Substitutions in a minibinder against a YcgL domain-containing protein

The target was the YcgL domain-containing protein NCTC12872_00483 from Gammaproteobacteria.

Target sequence: MICAIYRSSKKEGMYLYIEKKEDFSSLPEELLNSFGKPQFAMLFNLKGEKQLRIASNDEVLNTIKQQGFYLQVPPLPENLLNSLK

Starting binder sequence: GELEFKIRYKFKKNDLEAYYVIVLEFELEDGSKVYRLLKKEDYTLEEEYVGDDVVATFKYKGDISDAKKVKIHLEVYMLFSDKKTFVLEFEN

All structures and changes in binding described here were computational predictions, and none was confirmed by measurement.

1. Versus the parent sequence, initially the starting binder, Met78→Gln + Asp82→Glu was predicted to bind about equally well. Both positions lay in a binder loop. Glu82 preserved the salt bridge to target Arg53 and added packing against it, while Gln78, like the methionine, only grazed the target. Binder Lys13 also gained a backbone hydrogen bond to target Lys50. The longer acid appeared to be tolerated, and the parent was kept.

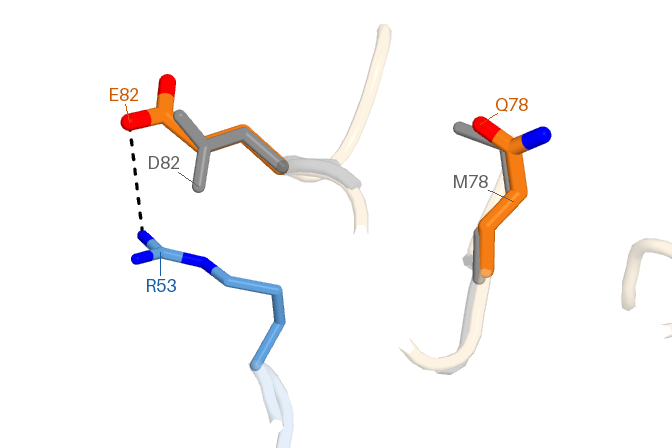
Asp82→Glu and Met78→Gln beside target Arg53, with old side chains in gray, new ones in orange and target residues in blue. Only one of the repeated predictions is pictured each time, with dashes for its possible hydrogen bonds; the text goes by what most predictions agree on, which may be fewer bonds.

2. With Tyr35→Phe + Lys40→Asn, binding was expected to stay roughly level with the parent sequence. Strand residue Phe35 still lay against target Leu81, Leu84 and Lys85 but, lacking the hydroxyl, lost the hydrogen bond to the Leu84 backbone. In a loop, Asn40 replaced the salt bridge to target Glu12 with a hydrogen bond. Neither original polar contact seemed essential, and neither substitution was adopted.

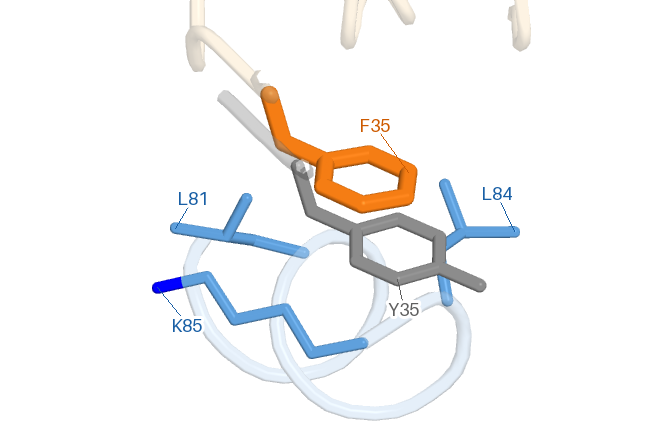
Tyr35→Phe with target Leu81, Leu84 and Lys85.

3. Predicted binding by the Val21→Ser + Met78→Asn variant trailed that of the parent sequence. Strand residue Val21 had rested on Pro77 and Leu80 of a target helix, which serine scarcely reached, and binder Tyr35 lost its hydrogen bond. Position 78 remained peripheral, so lost hydrophobic packing at position 21 was the likelier cause. The variant was discarded.

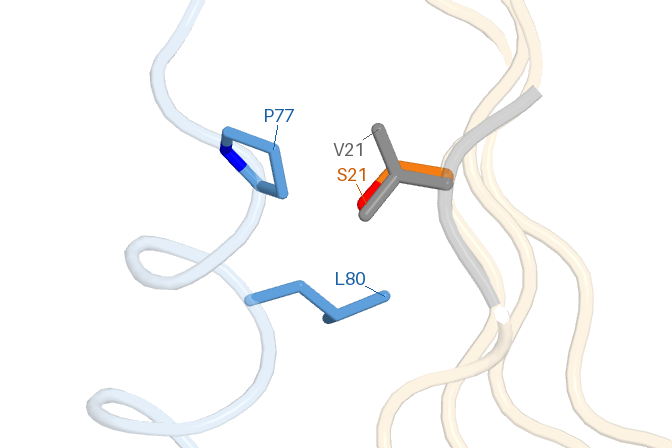
Val21→Ser with target Pro77 and Leu80.

4. In the computational screen, Leu16→Phe + Tyr77→Leu was predicted to weaken binding greatly and was not retained. Loop residue Leu16 had contacted target Tyr15 and Ala41, and strand residue Tyr77 had lain against target Pro75. The variant could not be placed reliably on the target. Crowding at position 16 and loss of a favorable ring contact with proline were both plausible, but could not be separated.

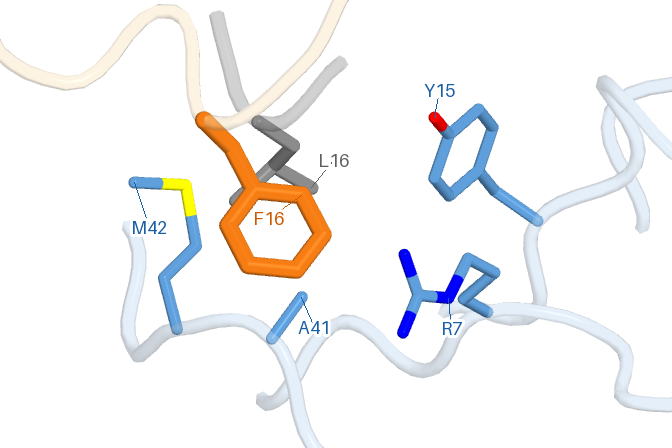
Leu16→Phe with target Arg7, Tyr15, Ala41 and Met42.

5. Compared with the parent sequence, Asn14→Glu + Ala18→Lys was modelled to bind worse. Both loop positions had been marginal to the interface. Glu14 formed a salt bridge with target Lys50 and Lys18 brushed target Tyr15, but binder Leu16 lost its packing against target Tyr15 and Ala41. The new ion pair may not have compensated for that hydrophobic contact, and the parent was kept.

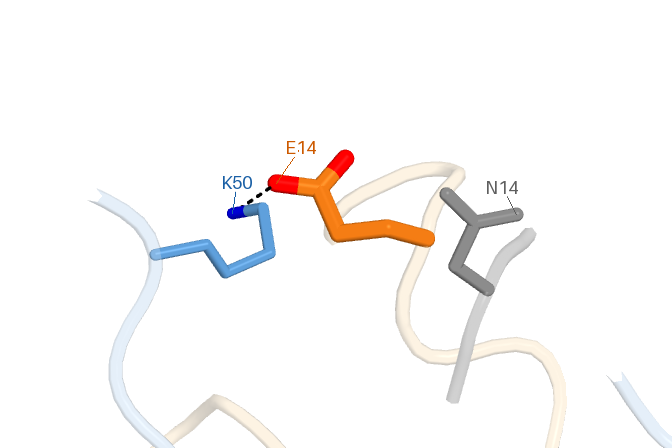
Asn14→Glu with target Lys50.

6. With Val23→Ser + Leu37→Phe, binding was expected to fall far below that of the parent sequence. Both strand residues had covered the target helix, Val23 at Leu80, Leu81 and Leu84, and Leu37 at Pro77 and Glu78. No dependable complex emerged, and the pair was dropped. Serine probably suited the leucine cluster poorly, although the bulkier Phe37 may also have interfered.

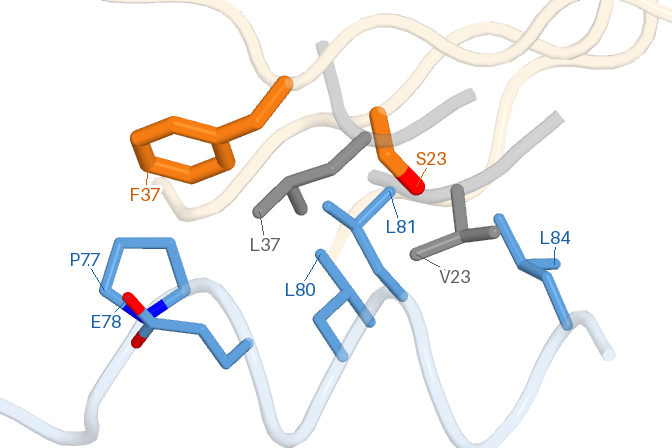
Val23→Ser and Leu37→Phe with target Pro77, Glu78, Leu80, Leu81 and Leu84.

7. Computed binding by the Tyr35→Arg + Ser81→Ile variant fell short of that of the parent sequence. Arg35 kept the contacts with target Leu81 and Leu84, including the hydrogen bond, but no longer packed against target Lys85. Binder Tyr19 also lost contact with target Pro75, while loop residue 81 still only skimmed target Arg53. A cation may have fitted less well than an aromatic ring beside the lysine. The parent was retained.

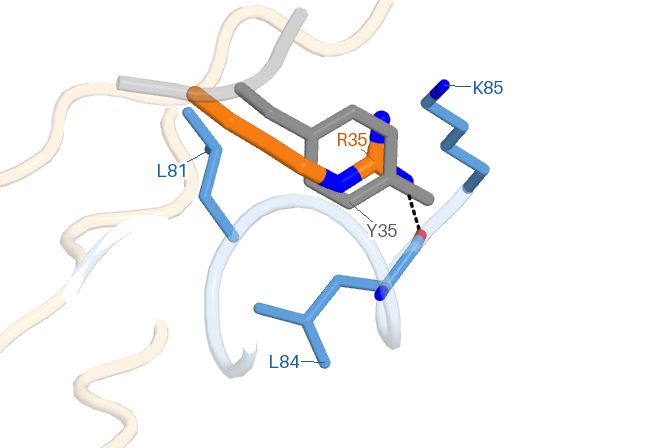
Tyr35→Arg with target Leu81, Leu84 and Lys85.

8. Ala18→Phe + Phe80→Gln was predicted to weaken binding severely and was set aside. Binder Ala18 had hardly touched target Glu12, whereas loop residue Phe80 had nestled among target Met42, Phe44, Lys50, Gln51 and Leu52. The variant's binding mode was uncertain. Polar glutamine was probably a poor replacement for the ring in this largely nonpolar site, though added bulk at position 18 could have contributed.

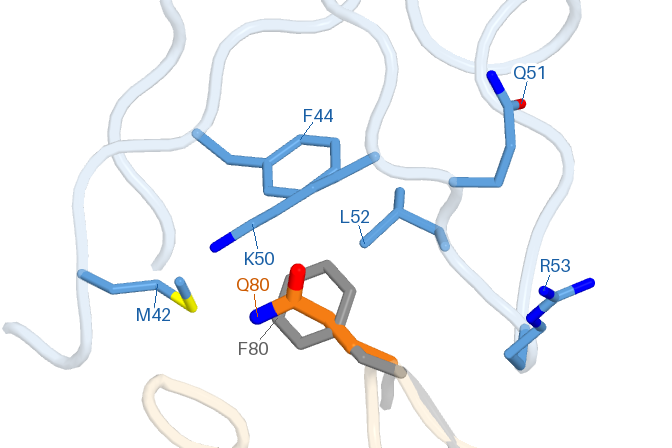
Phe80→Gln with target Met42, Phe44 and Lys50 through Arg53.

9. Versus the parent sequence, Lys13→Glu + Asn14→Gly was predicted to bind better. Loop residue Lys13 had made no persistent contact, whereas Glu13 formed a backbone hydrogen bond to target Lys50. Position 14 stayed at the fringe of target Met42 and Lys50. That bond had appeared without benefit in variants 1 and 2, so a more favorable charge near the target lysine, or the backbone freedom of glycine, may have mattered more. This variant became the parent sequence.

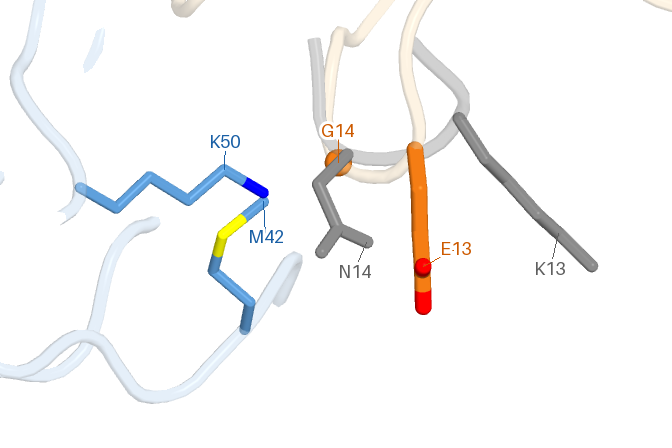
Lys13→Glu and Asn14→Gly with target Met42 and Lys50.

10. With Val23→Phe + Asp82→Lys, binding was expected to decrease sharply relative to the new parent sequence, which was kept. No reliable bound structure was obtained. Phenylalanine may have been too large for the valine's place against target Leu80, Leu81 and Leu84, and Lys82 put a like charge where aspartate had paired with target Arg53. Either could have explained the loss.

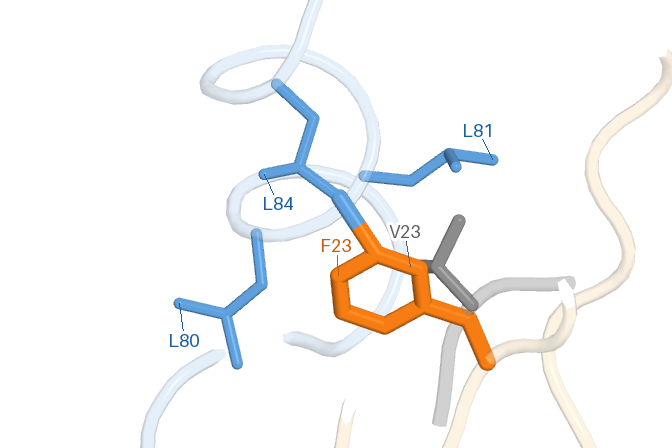
Val23→Phe with target Leu80, Leu81 and Leu84.

11. Modelled binding by the Val23→Tyr + Phe80→Ser variant lagged far behind that of the parent sequence. Its position on the target was unresolved, and it was discarded. The pair probably disturbed both hydrophobic sites, adding bulk against the leucines of the target helix while removing the ring that had lain against target Met42, Phe44 and Leu52.

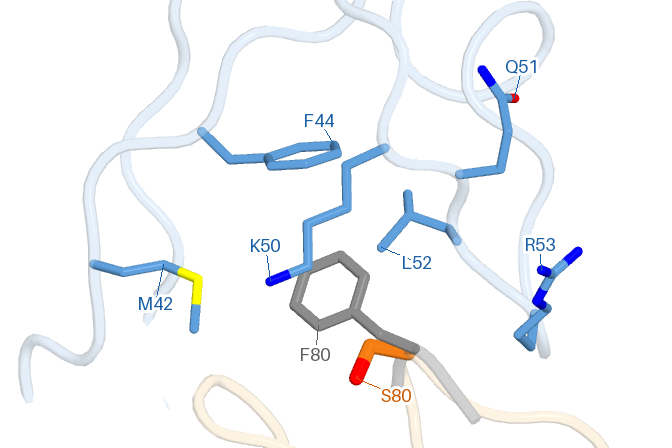
Phe80→Ser, laid onto the earlier design's pose, with target Met42, Phe44 and Lys50 through Arg53.

12. In the screen, Leu16→Tyr + Glu17→Gln was predicted to weaken binding. Tyr16 exchanged leucine's packing against target Tyr15, Ala41 and Met42 for a hydrogen bond to the Ala41 backbone. Its loop neighbor Gln17 touched and hydrogen-bonded to target Arg7 but lacked the salt bridge. The new bonds apparently did not replace nonpolar contact and charge pairing, and the parent stood.

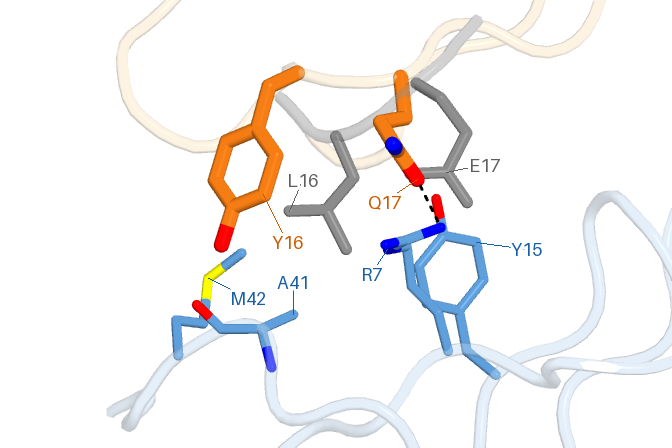
Leu16→Tyr and Glu17→Gln with target Arg7, Tyr15, Ala41 and Met42.

13. Relative to the parent sequence, Glu17→Lys + Met78→Ile was computed to bind far worse and was not adopted. Lys17 made a backbone hydrogen bond to target Tyr15 and lay against target Arg7, replacing a salt bridge with adjacent positive charges. Ile78 lost the faint contacts with target Arg53 and Ile54, and binder Tyr19 left target Pro75. The charge reversal seemed the likeliest cause, although it was not tested alone.

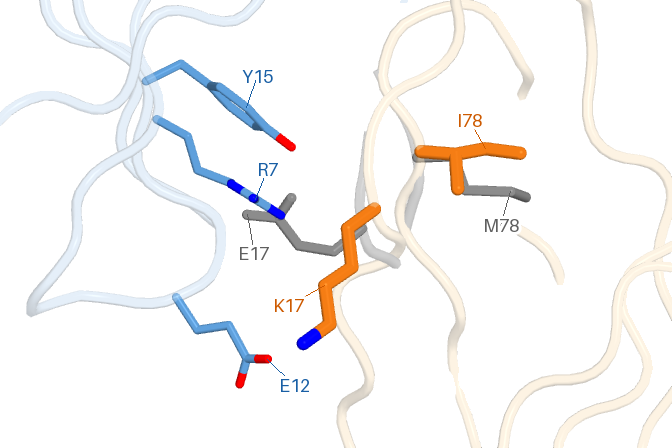
Glu17→Lys and Met78→Ile with target Arg7, Glu12 and Tyr15.

14. With Leu37→Glu + Glu75→Asp, binding was expected to drop steeply from that of the parent sequence. Glu37 still packed against the target helix but brought its negative charge close to target Glu78, suggesting repulsion. Strand residue Asp75 maintained contact with target Leu80. Binder Tyr35 lost its hydrogen bond and its contact with target Lys85, and binder Leu16 left target Met42. The parent was kept.

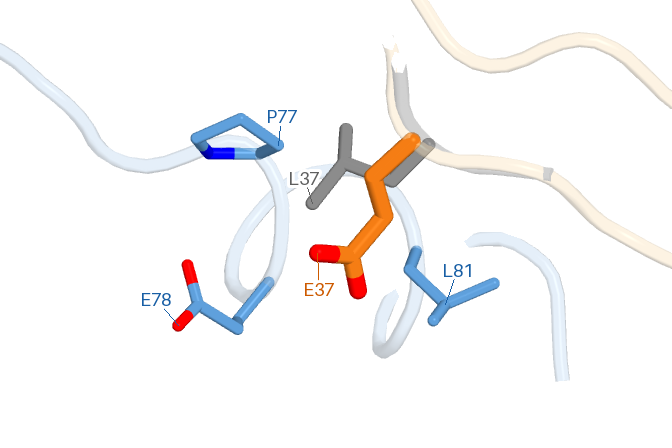
Leu37→Glu with target Pro77, Glu78 and Leu81.

15. Predicted binding by the Glu13→Lys + Tyr77→Arg variant trailed that of the parent sequence by a wide margin. The restored Lys13 lacked the backbone hydrogen bond to target Lys50, and Arg77 hydrogen-bonded to the backbone of target Pro75 instead of packing against that residue. Binder Leu16 also disengaged from target Tyr15, Ala41 and Met42. The loss may have arisen at several sites, and neither substitution was retained.

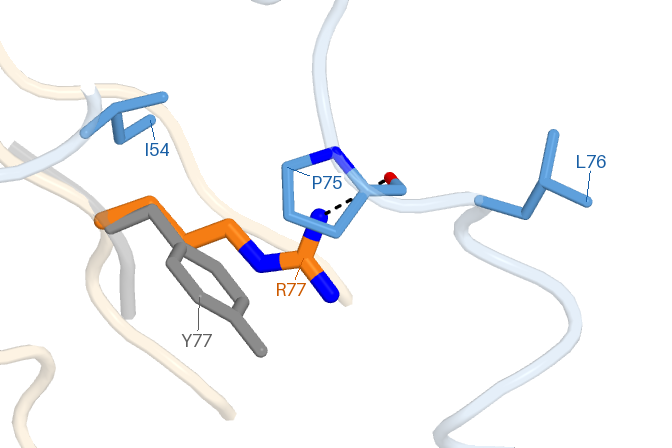
Tyr77→Arg with target Ile54, Pro75 and Leu76.

16. Leu45→Val + Met78→Arg was predicted to strengthen binding. Strand position 45 had no lasting target contact before or after, and Arg78, like methionine, only grazed target Arg53 and Ile54. Binder Glu17 regained a hydrogen bond to target Tyr15, but contacts at the substituted positions did not explain the improvement. Both substitutions were carried into the parent sequence.

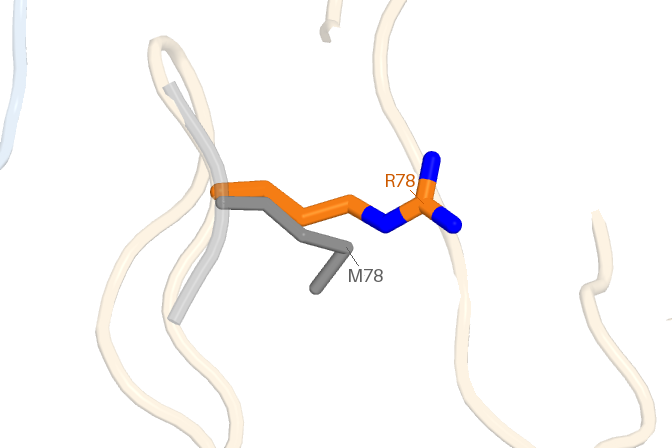
Met78→Arg, with no target residue close enough to be drawn.

17. Versus the updated parent sequence, Glu13→Arg + Tyr77→Trp was modelled to bind worse and was dropped. Arg13 preserved the backbone hydrogen bond to target Lys50, and Trp77 covered target Ile54 and Pro75 as tyrosine had. Binder Glu17 lost its packing against target Arg7. These small changes explained little, though a positive charge near the target lysine or the larger ring may have been unfavorable.

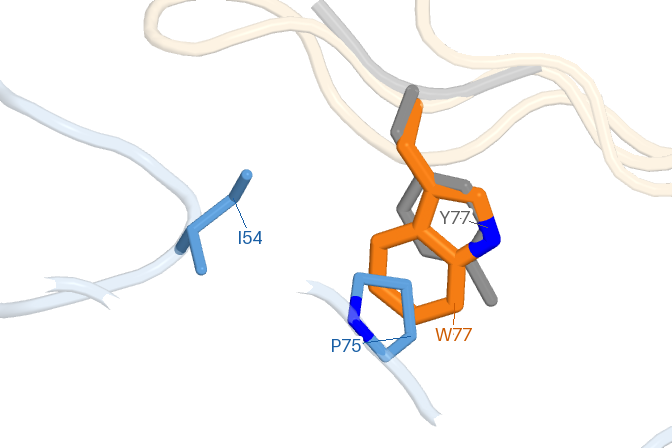
Tyr77→Trp with target Ile54 and Pro75.

18. With Leu37→Tyr + Asp82→Glu, binding was expected to decrease greatly relative to the parent sequence. Tyr37 contacted target Pro77 but no longer Glu78, while Glu82 kept the salt bridge to target Arg53. Binder Lys12 approached the like-charged Arg53, and binder Leu79 lost contact with target Tyr15. Because Asp82→Glu had appeared tolerable in variant 1, the bulky tyrosine was the more probable cause. The parent was retained.

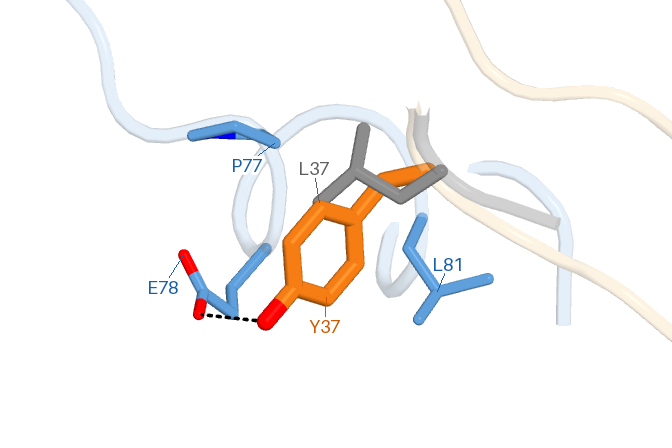
Leu37→Tyr with target Pro77, Glu78 and Leu81.

The best design overall was variant 16, which carried Lys13→Glu + Asn14→Gly + Leu45→Val + Met78→Arg. It was predicted to bind far better than the starting binder, and its interface was modelled with confidence.

Final binder sequence: GELEFKIRYKFKEGDLEAYYVIVLEFELEDGSKVYRLLKKEDYTVEEEYVGDDVVATFKYKGDISDAKKVKIHLEVYRLFSDKKTFVLEFEN

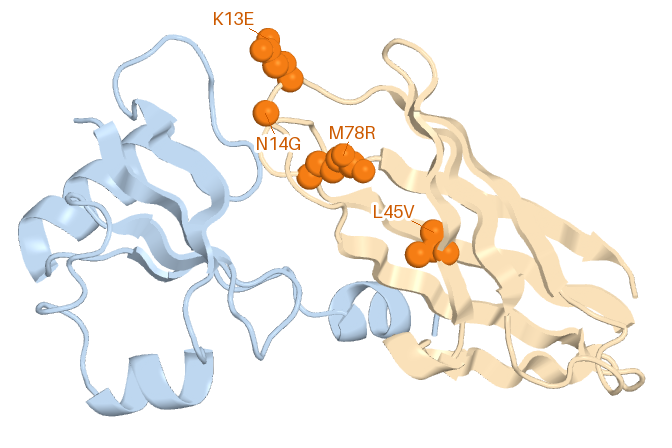
The whole final complex, with the target in pale blue, the binder in pale orange and side chains that differ from the start as orange spheres.

The predictions favored preserving the central contacts while varying peripheral positions, although paired substitutions left each individual preference an inference. Against the target helix spanning Pro77 to Leu84, they favored aliphatic side chains of moderate size (binder Val21, Val23 and Leu37) and an aromatic ring at binder position 35. Binder Tyr19 and Tyr77 covered the target loop around Pro75, binder Phe80 supplied a ring for the site formed by target Met42, Phe44 and Leu52, and binder Leu16 and Leu79 provided nonpolar contact with target Tyr15.

Around this packing, the predictions favored acidic binder residues near basic target residues: Glu17 for target Arg7, Asp82 or possibly Glu82 for target Arg53, and Glu13, together with Gly14, near target Lys50. They argued against serine at binder positions 21 and 23, aromatic bulk at 16, 23 and 37, polar replacements for Phe80, and leucine, arginine or tryptophan in place of Tyr77. They also disfavored like charges beside target Arg7, Arg53 or Glu78, and new polar bonds gained at the expense of hydrophobic packing.